Mutation trials on a minibinder against GldH

The target was the gliding motility lipoprotein GldH from Bacteroidales.

Target sequence: MKARNNIYFLLAGLILLVSCKGEELYFQYQNVEKGDWYRDSVLTFSLDTLNADQIGEYNISLELTTSMLYPFSDIQLKIDHNFNDTIISSDTMRYRVTDEHGKWLGKGVGSLRQLSIPYKRDIWLDSTRSYELKVFHLIKVNTLKGVERVGVRVFKEGD

Starting binder sequence: NDEDEDEEEFDREYEQRMKELAEQYEEMYIQENPGATDEEVAEYLQDKMMKEAFKVYQAMLAERQ

Modelled complex:
């Protein structure tokens, strides 16, 4: 068996794995200084203008990273966005971050916790608009402890 | 000003209590599980401290009166 044939199979396998990941249009985090997210602090996420080959339907997830200091079983968010049309729409959302037994719904990374929260599915994005999200917390405290960063991920699922 | 300083003191005390509690639970877990890997200890603490954070936070709010 020639080593070159084995390389082709390995490379084909690597290509298939990459193809299965899907395509990310946007993925940015905003860091929360000291993990202290103040009630009137906004986290802003602005997409670059799309190219014609990027036009299509996308999913949006929120990417939450907390420390062990986060004291609640859910997170409550206000999201101002222009994804429907040129006017600002506002969503009020509540997401559980633990199950009913207090177990984190996402994964652990060292001393941090990560959770991907589905936000929107199959939204149409085109090249004639600039897209933006603004995220605020709505937890009934002035300073929400233990939120290390919040991300917005805009992506297509892989085929 | 005095309200801002009180909030900063609350936050420092909360962080200190959580640090002390995490150290206590880590020590206890390692003592009960001497073969535990760093990853197993981290997973234990992540789950344990999630429940403890709520309790500590609520207790401190109640003390603020």
């Amino acid at each position: 068996m020639k080593a070159r044939n084995n390389i082709y199979f390995l490379l084909a396998g690597l290509i298939l794995l990459v193809s299965c990941k899907g395509e990310e249009l946007y993925f940015q985090y905003q860091n929360v200084e000291k993990g202290d997210w103040y009630r009137d602090s906004v986290l802003t996420f602005s997409l670059d203008t799309l190219n014609a080959d990027q036009i299509g339907e996308y999913n949006i997830s929120l990417e939450l990273t907390t420390s062990m200091l986060y004291p609640f079983s859910d997170i409550q968010l206000k999201i101002d966005h222009n994804f429907n049309d040129t006017i600002i729409s506002s969503d009020t959302m509540r997401y559980r971050v633990t199950d009913e037994h207090g177990k984190w719904l996402g994964k652990g990374v060292g001393s941090l916790r990560q959770l991907s929260i589905p936000y929107k599915r199959d939204i149409w994005l085109d090249s004639t608009r600039s897209y933006e999200l603004k995220v605020f917390h709505l937890i009934k405290v002035n300073t929400l402890k233990g939120v290390e960063r919040v991300g917005v991920r805009v992506f297509k699922e892989g085929d | 000003n005095d309200e801002d300083e009180d909030e900063e003191e609350f936050d420092r005390e909360y962080e200190q209590r959580m640090k002390e509690l995490a150290e206590q639970y880590e020590e206890m877990y390692i003592q009960e599980n001497p073969g535990a890997t760093d990853e197993e200890v981290a997973e234990y603490l992540q789950d344990k401290m999630m429940k403890e954070a709520f309790k500590v936070y609520q207790a401190m709010l109640a003390e603020r009166q």

All structures and binding effects described here came from computation, and none was measured.

Trial 1 made the mutation D11L in the binder's first helix, where Asp11 lay against target Lys145 and near the like charge of target Asp36. Scoring of D11L placed it above the starting sequence in predicted binding. Leu11 packed against target Thr143 and Lys145, although the binder lost a hydrogen bond to target His101 and a contact with target Val141. Leucine probably helped by removing charge repulsion and covering the nonpolar parts of its two neighbours. This variant became the parent sequence.

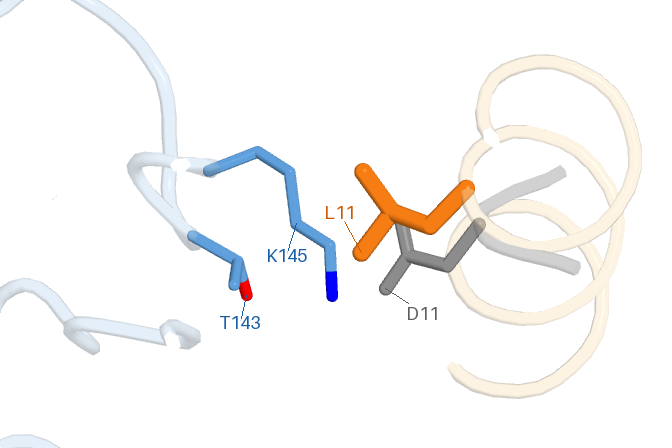
D11L beside target Thr143 and Lys145, with the old side chain in gray, the new one in orange and target residues in blue. Each close-up shows one of several predicted models, with close polar atoms joined by dashes; the discussion ignores those that don't recur across predictions.

Trial 2 tested Q46A in the second helix. Binder Gln46 hydrogen-bonded to the target backbone at Gly110 and Leu112, and through its own backbone to target Arg113. With Q46A, predicted binding came out weaker than for the parent sequence. Ala46 only grazed the target, so in this background the lost hydrogen bonds apparently went uncompensated. Gln46 was kept.

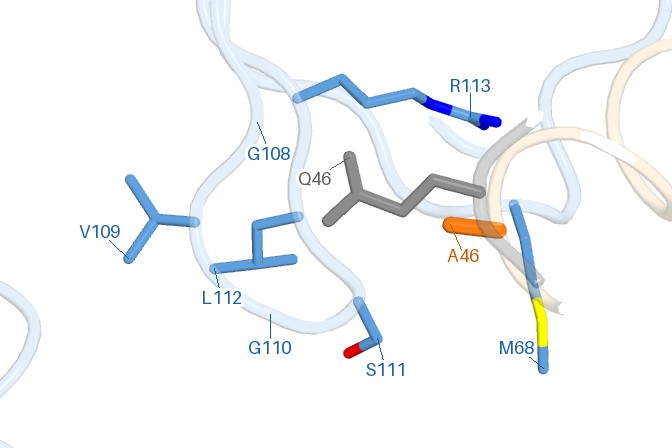
Q46A with target Met68 and the stretch from Gly108 to Arg113.

Trial 3 introduced E15Q. Binder Glu15 formed a salt bridge with target Lys145 and packed against it and target Leu69, while also lying near target Asp36. Given E15Q, the variant was expected to fall far short of the parent sequence in binding. It could not be placed reliably on the target. Glutamine has nearly the shape of glutamate but no charge, suggesting that attraction to the lysine outweighed repulsion from the aspartate. Glu15 stayed.

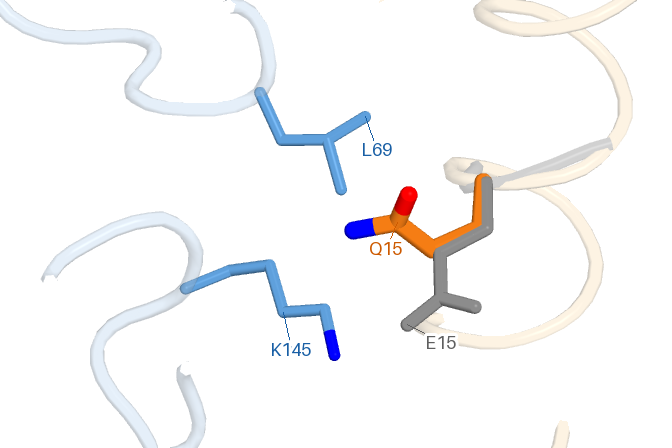
E15Q overlaid on the parent's pose, with target Leu69 and Lys145.

Trial 4 combined L11M, Q46A, K51R and F54A. Binder Leu11 and Gln46 held the contacts described above, Lys51 brushed target His101 and Gly102, and Phe54 brushed target Pro71. Scoring put the combination below the parent sequence in predicted binding. Met11 packed against target Val141 and Lys145, Ala46 rested on target Ser111, and positions 51 and 54 stayed marginal. Binder Glu7 also traded hydrogen bonds to target Asn142 and Thr143 for one to the Asn142 backbone. Lost polar contacts may have contributed, but no single mutation could be blamed, and none was kept.

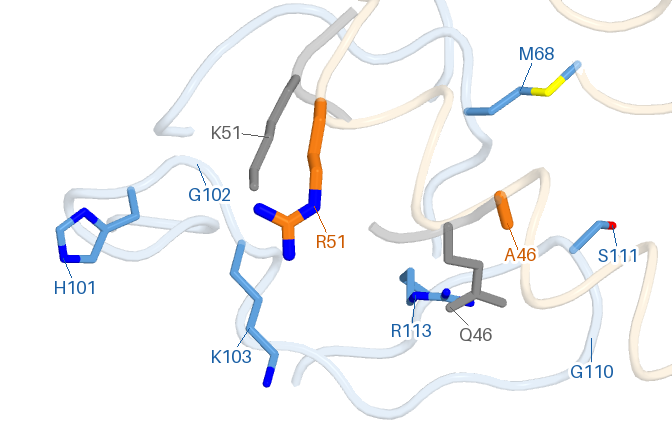
Q46A and K51R with target Met68, His101 to Lys103, Gly110, Ser111 and Arg113.

Trial 5 made A42T, E43S and K51M. Binder Ala42 grazed target Gly110, Glu43 had no lasting contact, and Lys51 sat at the edge of target His101 and Gly102. With these mutations, predicted binding came out stronger than for the parent sequence. The new side chains made little contact themselves, but binder Gln46 gained packing against target Met68, and binder Asp47 formed a salt bridge with target Lys103. The benefit may therefore have been indirect. All three were carried forward.

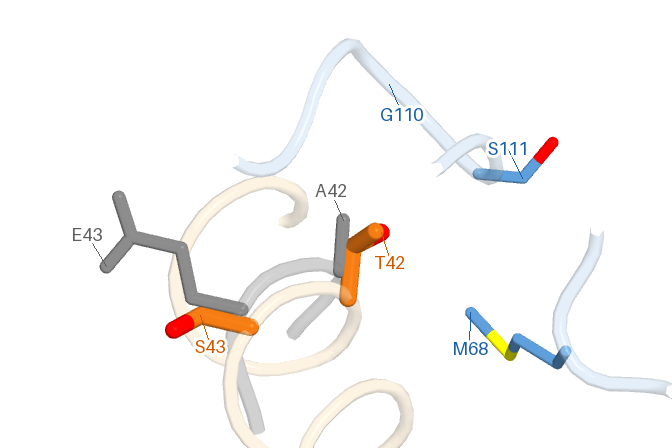
A42T and E43S with target Met68, Gly110 and Ser111.

Trial 6 tested E7K, L45F, Q46T and A53I. Binder Glu7 hydrogen-bonded to target Asn142 and Thr143, Leu45 and Gln46 packed against target Met68, and Ala53 rested on target Pro71. Gln46 also retained its hydrogen bonds. The variant was expected to bind far less well than the parent sequence, and it had no dependable bound arrangement. Charge reversal at position 7, a shorter reach at 46 and added bulk at 45 and 53 were all possible causes. The set was discarded.

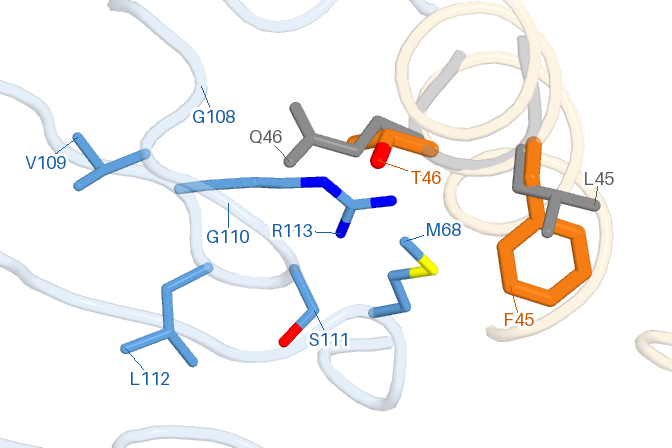
Q46T and L45F overlaid on the parent's pose, with target Met68 and Gly108 to Arg113.

Trial 7 brought together E27Q, Q46A, K48R and F54K. Binder Glu27 and Lys48 had no persistent target contacts, Phe54 grazed target Pro71, and Gln46 engaged target Met68, Gly110, Leu112 and Arg113. Scoring placed this set above the parent sequence in predicted binding. Binder Ala46 and Thr42 packed against target Ser111, and the backbone of binder Ser43 hydrogen-bonded to target Arg113. Some contacts went, including the salt bridge to target Lys103. Unlike in trials 2 and 4, Ala46 had Thr42 and Ser43 as neighbours, which may have let the helix settle against this loop without glutamine. No variant isolated that effect, and all four mutations entered the parent sequence.

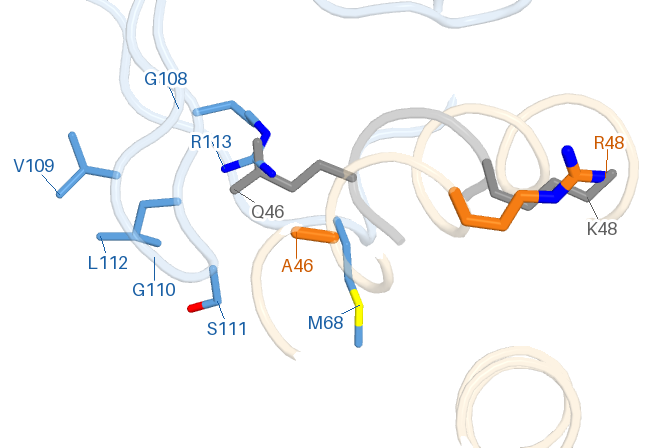
Q46A and K48R with target Met68 and Gly108 to Arg113.

Trial 8 introduced D4E, M49G, Q58N and M60T. Binder Met49 packed against target Met68, Asp4 brushed target Asn142, and Gln58 and Met60 had no steady partners. With these four, modelled binding came out stronger than for the parent sequence. Gly49 hardly reached target Met68, but binder Ala22 now packed against it, while the other three new residues made no lasting contact. Removing the methionine side chain may have made room for the target's methionine to approach the first helix, although the mutations were not tested separately. All four were retained.

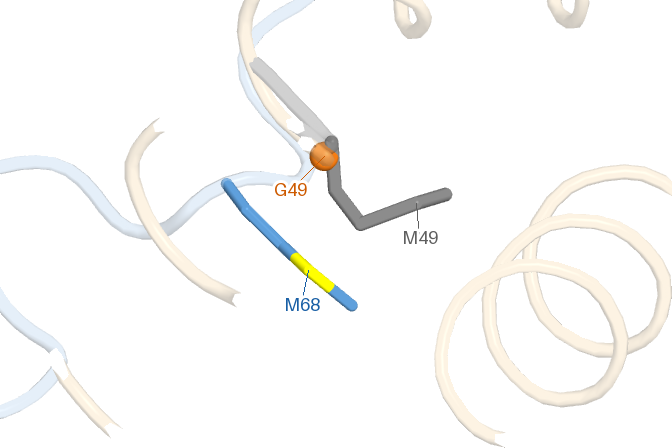
M49G beside target Met68.

Trial 9 made M18W, A46I, D47E and Y57V. Binder Met18 packed against target Met68 and Leu69, Ala46 against target Ser111, and Tyr57 against target Pro71 and Phe72. Binder Asp47 by now formed a salt bridge with target Arg113. Given these mutations, the variant was expected to fall far short of the parent sequence in binding. Its position on the target was uncertain. Tryptophan and isoleucine may have crowded their sites, and valine offered much less surface than the tyrosine ring. The parent sequence was unchanged.

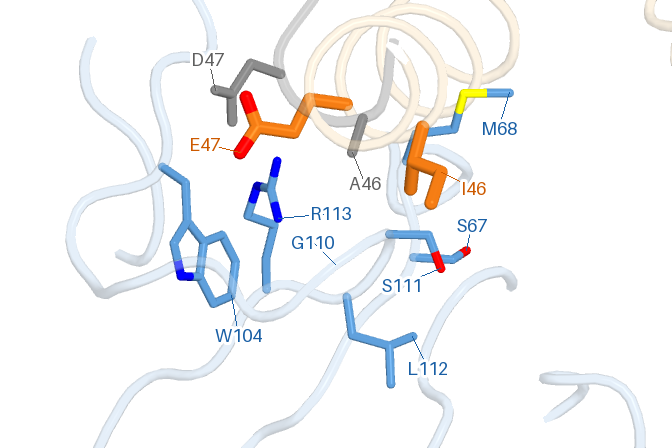
A46I and D47E overlaid on the parent's pose, with target Ser67, Met68, Trp104 and Gly110 to Arg113.

Trial 10 tested A53G, removing the binder methyl group that rested on target Pro71. Scoring placed A53G far below the parent sequence in predicted binding. Gly53 scarcely reached the proline, and binder Tyr14 lost its packing against target Lys145, despite small gains elsewhere. The methyl probably filled a snug space, and glycine may also have loosened a helix that already contained Gly49. Ala53 was kept.

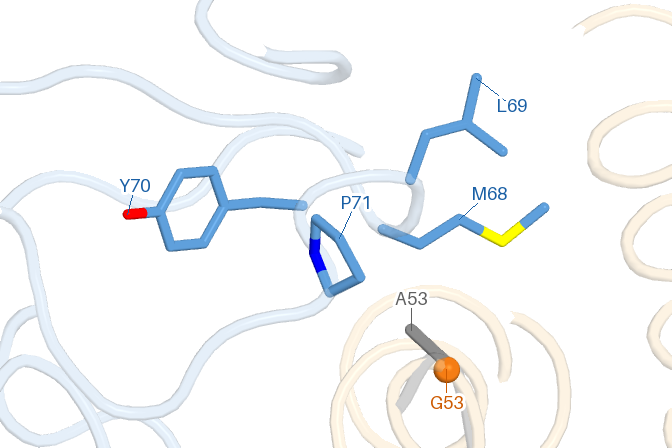
A53G with target Met68, Leu69, Tyr70 and Pro71.

Trial 11 combined E9A, F10M and E26K, all at first-helix positions without steady target contact. With these mutations, predicted binding came out far weaker than for the parent sequence, and no reliable complex emerged. The contacts did not explain this, although an effect on the binder's own fold or overall charge was possible. None was retained.

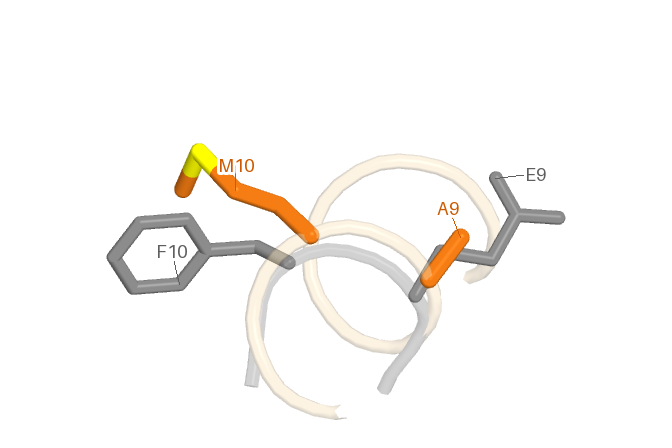
F10M and E9A overlaid on the parent's pose, with no target residue near enough to draw.

Trial 12 introduced E7L, Y14F and M51E. Binder Glu7 hydrogen-bonded to target Asn142 and Thr143, and Met51 lay against target Gly102. Binder Tyr14 packed against target Leu69 and Lys145 and hydrogen-bonded to the Leu69 backbone. The variant was expected to bind far more weakly than the parent sequence, and it could not be positioned with confidence. Neither leucine nor phenylalanine has a side chain that can hydrogen-bond, so two polar anchors were probably lost together, while position 51 acquired a charge. The set was dropped.

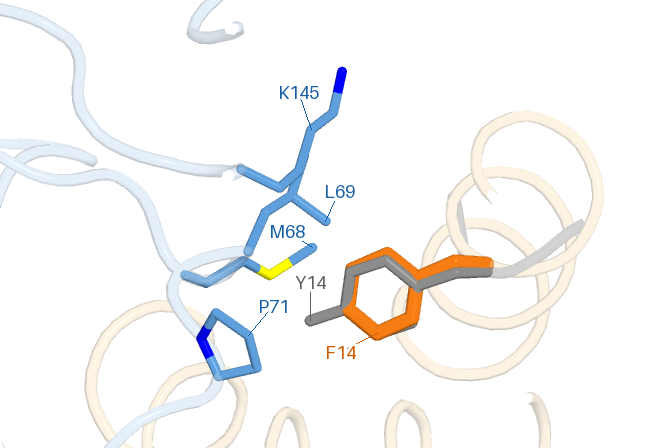
Y14F overlaid on the parent's pose, with target Met68, Leu69, Pro71 and Lys145.

Trial 13 made Y14D alone, replacing the binder ring that lay against target Leu69 and Lys145. Scoring put Y14D far below the parent sequence in predicted binding, with no trustworthy placement on the target. Aspartate was probably too short to reach the target backbone and too polar to replace the ring's packing, even with a lysine nearby. Tyr14 stayed.

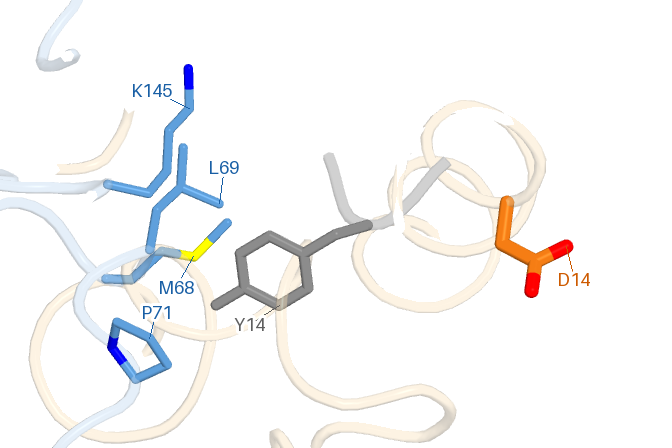
Y14D overlaid on the parent's pose, with target Met68, Leu69, Pro71 and Lys145.

Trial 14 tested L11F, L45I and A46K. Binder Leu11 packed against target Thr143, Leu45 now only grazed target Met68, and Ala46 rested on target Ser111. With these three, modelled binding came out far weaker than for the parent sequence. Phe11 touched target Thr143 and Lys145, Ile45 remained marginal, and Lys46 hydrogen-bonded to the backbone of target Gly110 while packing against target Ser111 and Arg113. However, binder Glu7 lost its hydrogen bond to target Asn142, and binder Tyr14 and Thr42 each lost packing. The larger side chains may have displaced their neighbours, and Lys46 brought a positive charge beside the target's arginine. None was kept.

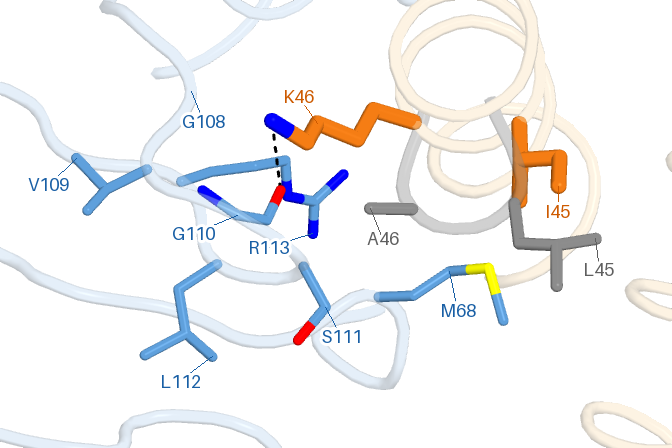
A46K and L45I with target Met68 and Gly108 to Arg113.

Trial 15 combined E7K, L11Y and A46Q. Binder Glu7 and Leu11 engaged the target around Asn142 and Thr143, and Ala46 lay against target Ser111. Given these mutations, the variant was expected to fall far short of the parent sequence in binding. No convincing complex was modelled. Glutamine had been accommodated at position 46 earlier, which cast suspicion on the first-helix changes, though its surroundings had since altered. The parent sequence stood.

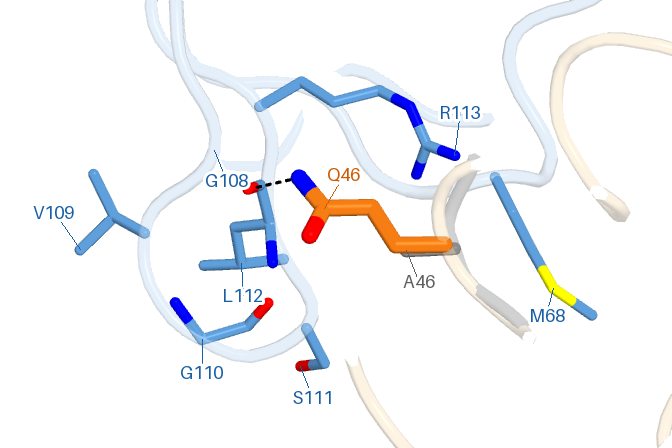
A46Q with target Met68 and Gly108 to Arg113.

Trial 16 introduced L11I, L45W and A53V. Binder Leu11 contacted target Thr143, Leu45 brushed target Met68, and Ala53 sat on target Pro71. Scoring placed the trio far below the parent sequence in predicted binding, and its bound arrangement was unresolved. Valine, like isoleucine in trial 6, may have overfilled the space by the proline, but the bulky Trp45 or the branching of Ile11 could also have been responsible. All three were discarded.

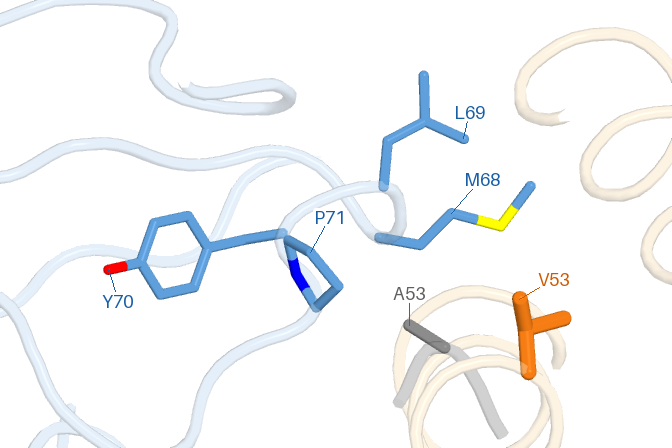
A53V overlaid on the parent's pose, with target Met68 to Pro71.

Trial 17 made T42N, M50V, M51Q and K54Y. Binder Thr42 packed against target Gly110 and Ser111, Met50 against target Met68, Trp104 and Arg113, and Met51 against target Gly102. Binder Lys54 grazed target Pro71. With this set, predicted binding came out far weaker than for the parent sequence. Tyr54 gained packing against the proline, but Asn42, Val50 and Gln51 made only glancing contacts. Valine probably lacked the reach of Met50, though that loss could not be separated from the others. The mutations were not retained.

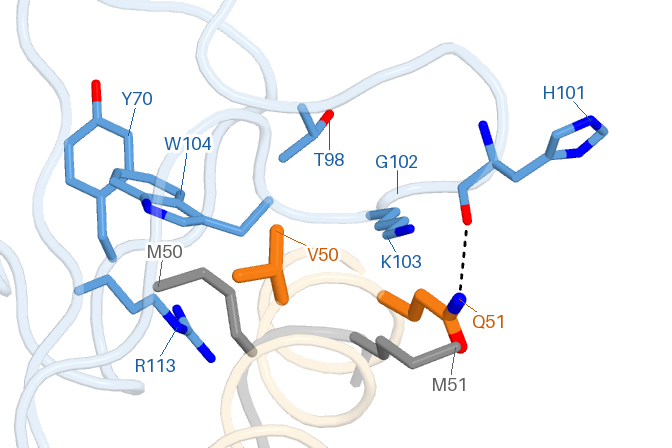
M50V and M51Q with target Tyr70, Thr98, His101 to Trp104 and Arg113.

Trial 18 tested E7R alone. Binder Glu7 packed against target Asn142 and hydrogen-bonded to it and to Thr143, including the threonine's backbone. The variant was expected to bind far less well than the parent sequence, and it found no reliable position on the target. A carboxylate accepts hydrogen bonds whereas arginine's side chain donates them, so this site probably required an acceptor. The lysine and leucine variants fitted that reading. Glu7 was kept.

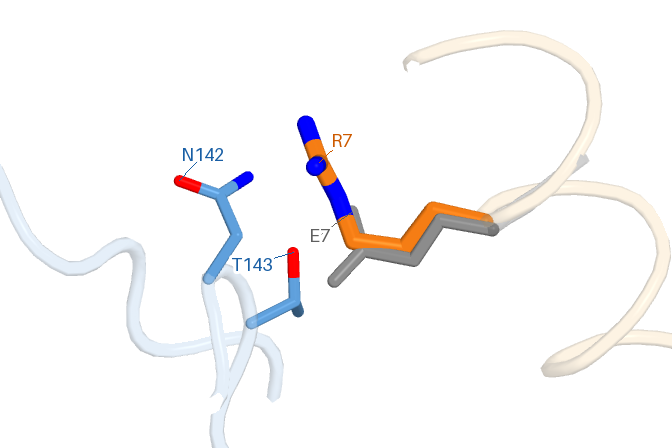
E7R overlaid on the parent's pose, with target Asn142 and Thr143.

Trial 19 combined E7Y, L11Y, E15F and Y57R. Binder Glu7 and Leu11 engaged target Asn142 and Thr143, Glu15 paired with target Lys145, and Tyr57 packed against target Pro71 and Phe72. Scoring put the combination far below the parent sequence in predicted binding, without a dependable complex. Removing both carboxylates could plausibly have been enough, given trials 3 and 18, and three new rings may have crowded the first helix. The set was dropped.

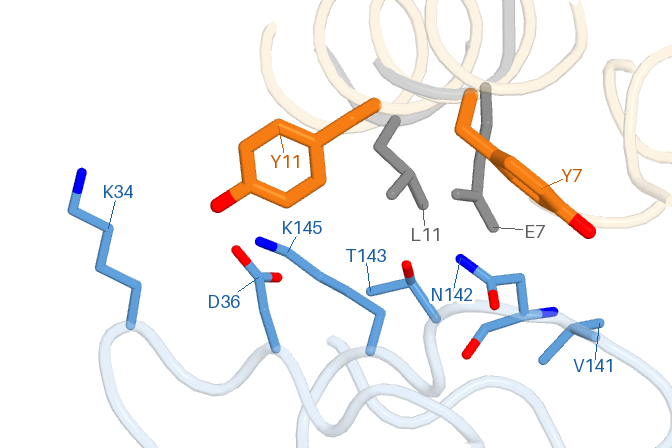
L11Y and E7Y overlaid on the parent's pose, with target Lys34, Asp36, Val141 to Thr143 and Lys145.

The best design overall came from trial 8 and carried D4E, D11L, E27Q, A42T, E43S, Q46A, K48R, M49G, K51M, F54K, Q58N and M60T. It was predicted to bind far better than the starting sequence, with a confidently modelled interface.

Final binder sequence: NDEEEDEEEFLREYEQRMKELAEQYEQMYIQENPGATDEEVTSYLADRGMMEAKKVYNATLAERQ

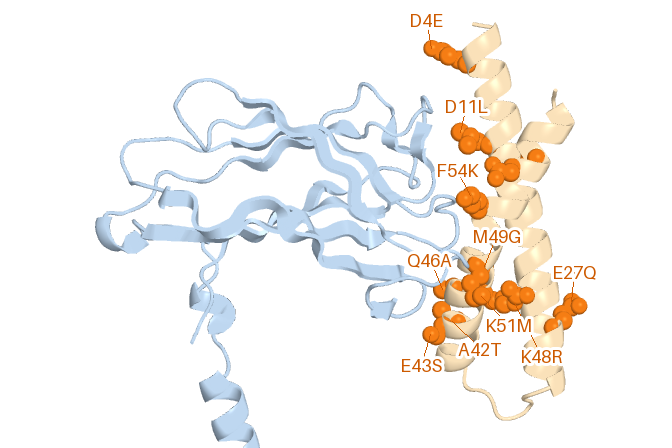
The final complex, with the target in pale blue, the binder in pale orange and side chains that differ from the start as orange spheres.

On the binder's first helix, the predictions favored glutamate at position 7 to accept hydrogen bonds from target Asn142 and Thr143, leucine over aspartate at 11, tyrosine at 14 against target Leu69, and a negative charge at 15 to pair with target Lys145. Single mutations supported each preference. Binder Met18 and Ala22 added nonpolar packing around target Met68.

On the second helix, the predictions favored alanine at 53 against target Pro71. With less direct evidence, they favored a long nonpolar side chain at 50 by target Trp104, an aromatic ring at 57 by target Pro71 and Phe72, and aspartate at 47 by target Arg113. Compact residues at binder positions 42, 43, 46 and 49 suited the region around target Met68 and Ser111 in combination, although alanine at 46 was unfavorable in an earlier background. The changes to avoid, as modelled, were removing the carboxylate at 7 or 15, shortening Tyr14, putting glycine at 53 and, more tentatively, adding bulk at 11, 45, 46 or 53.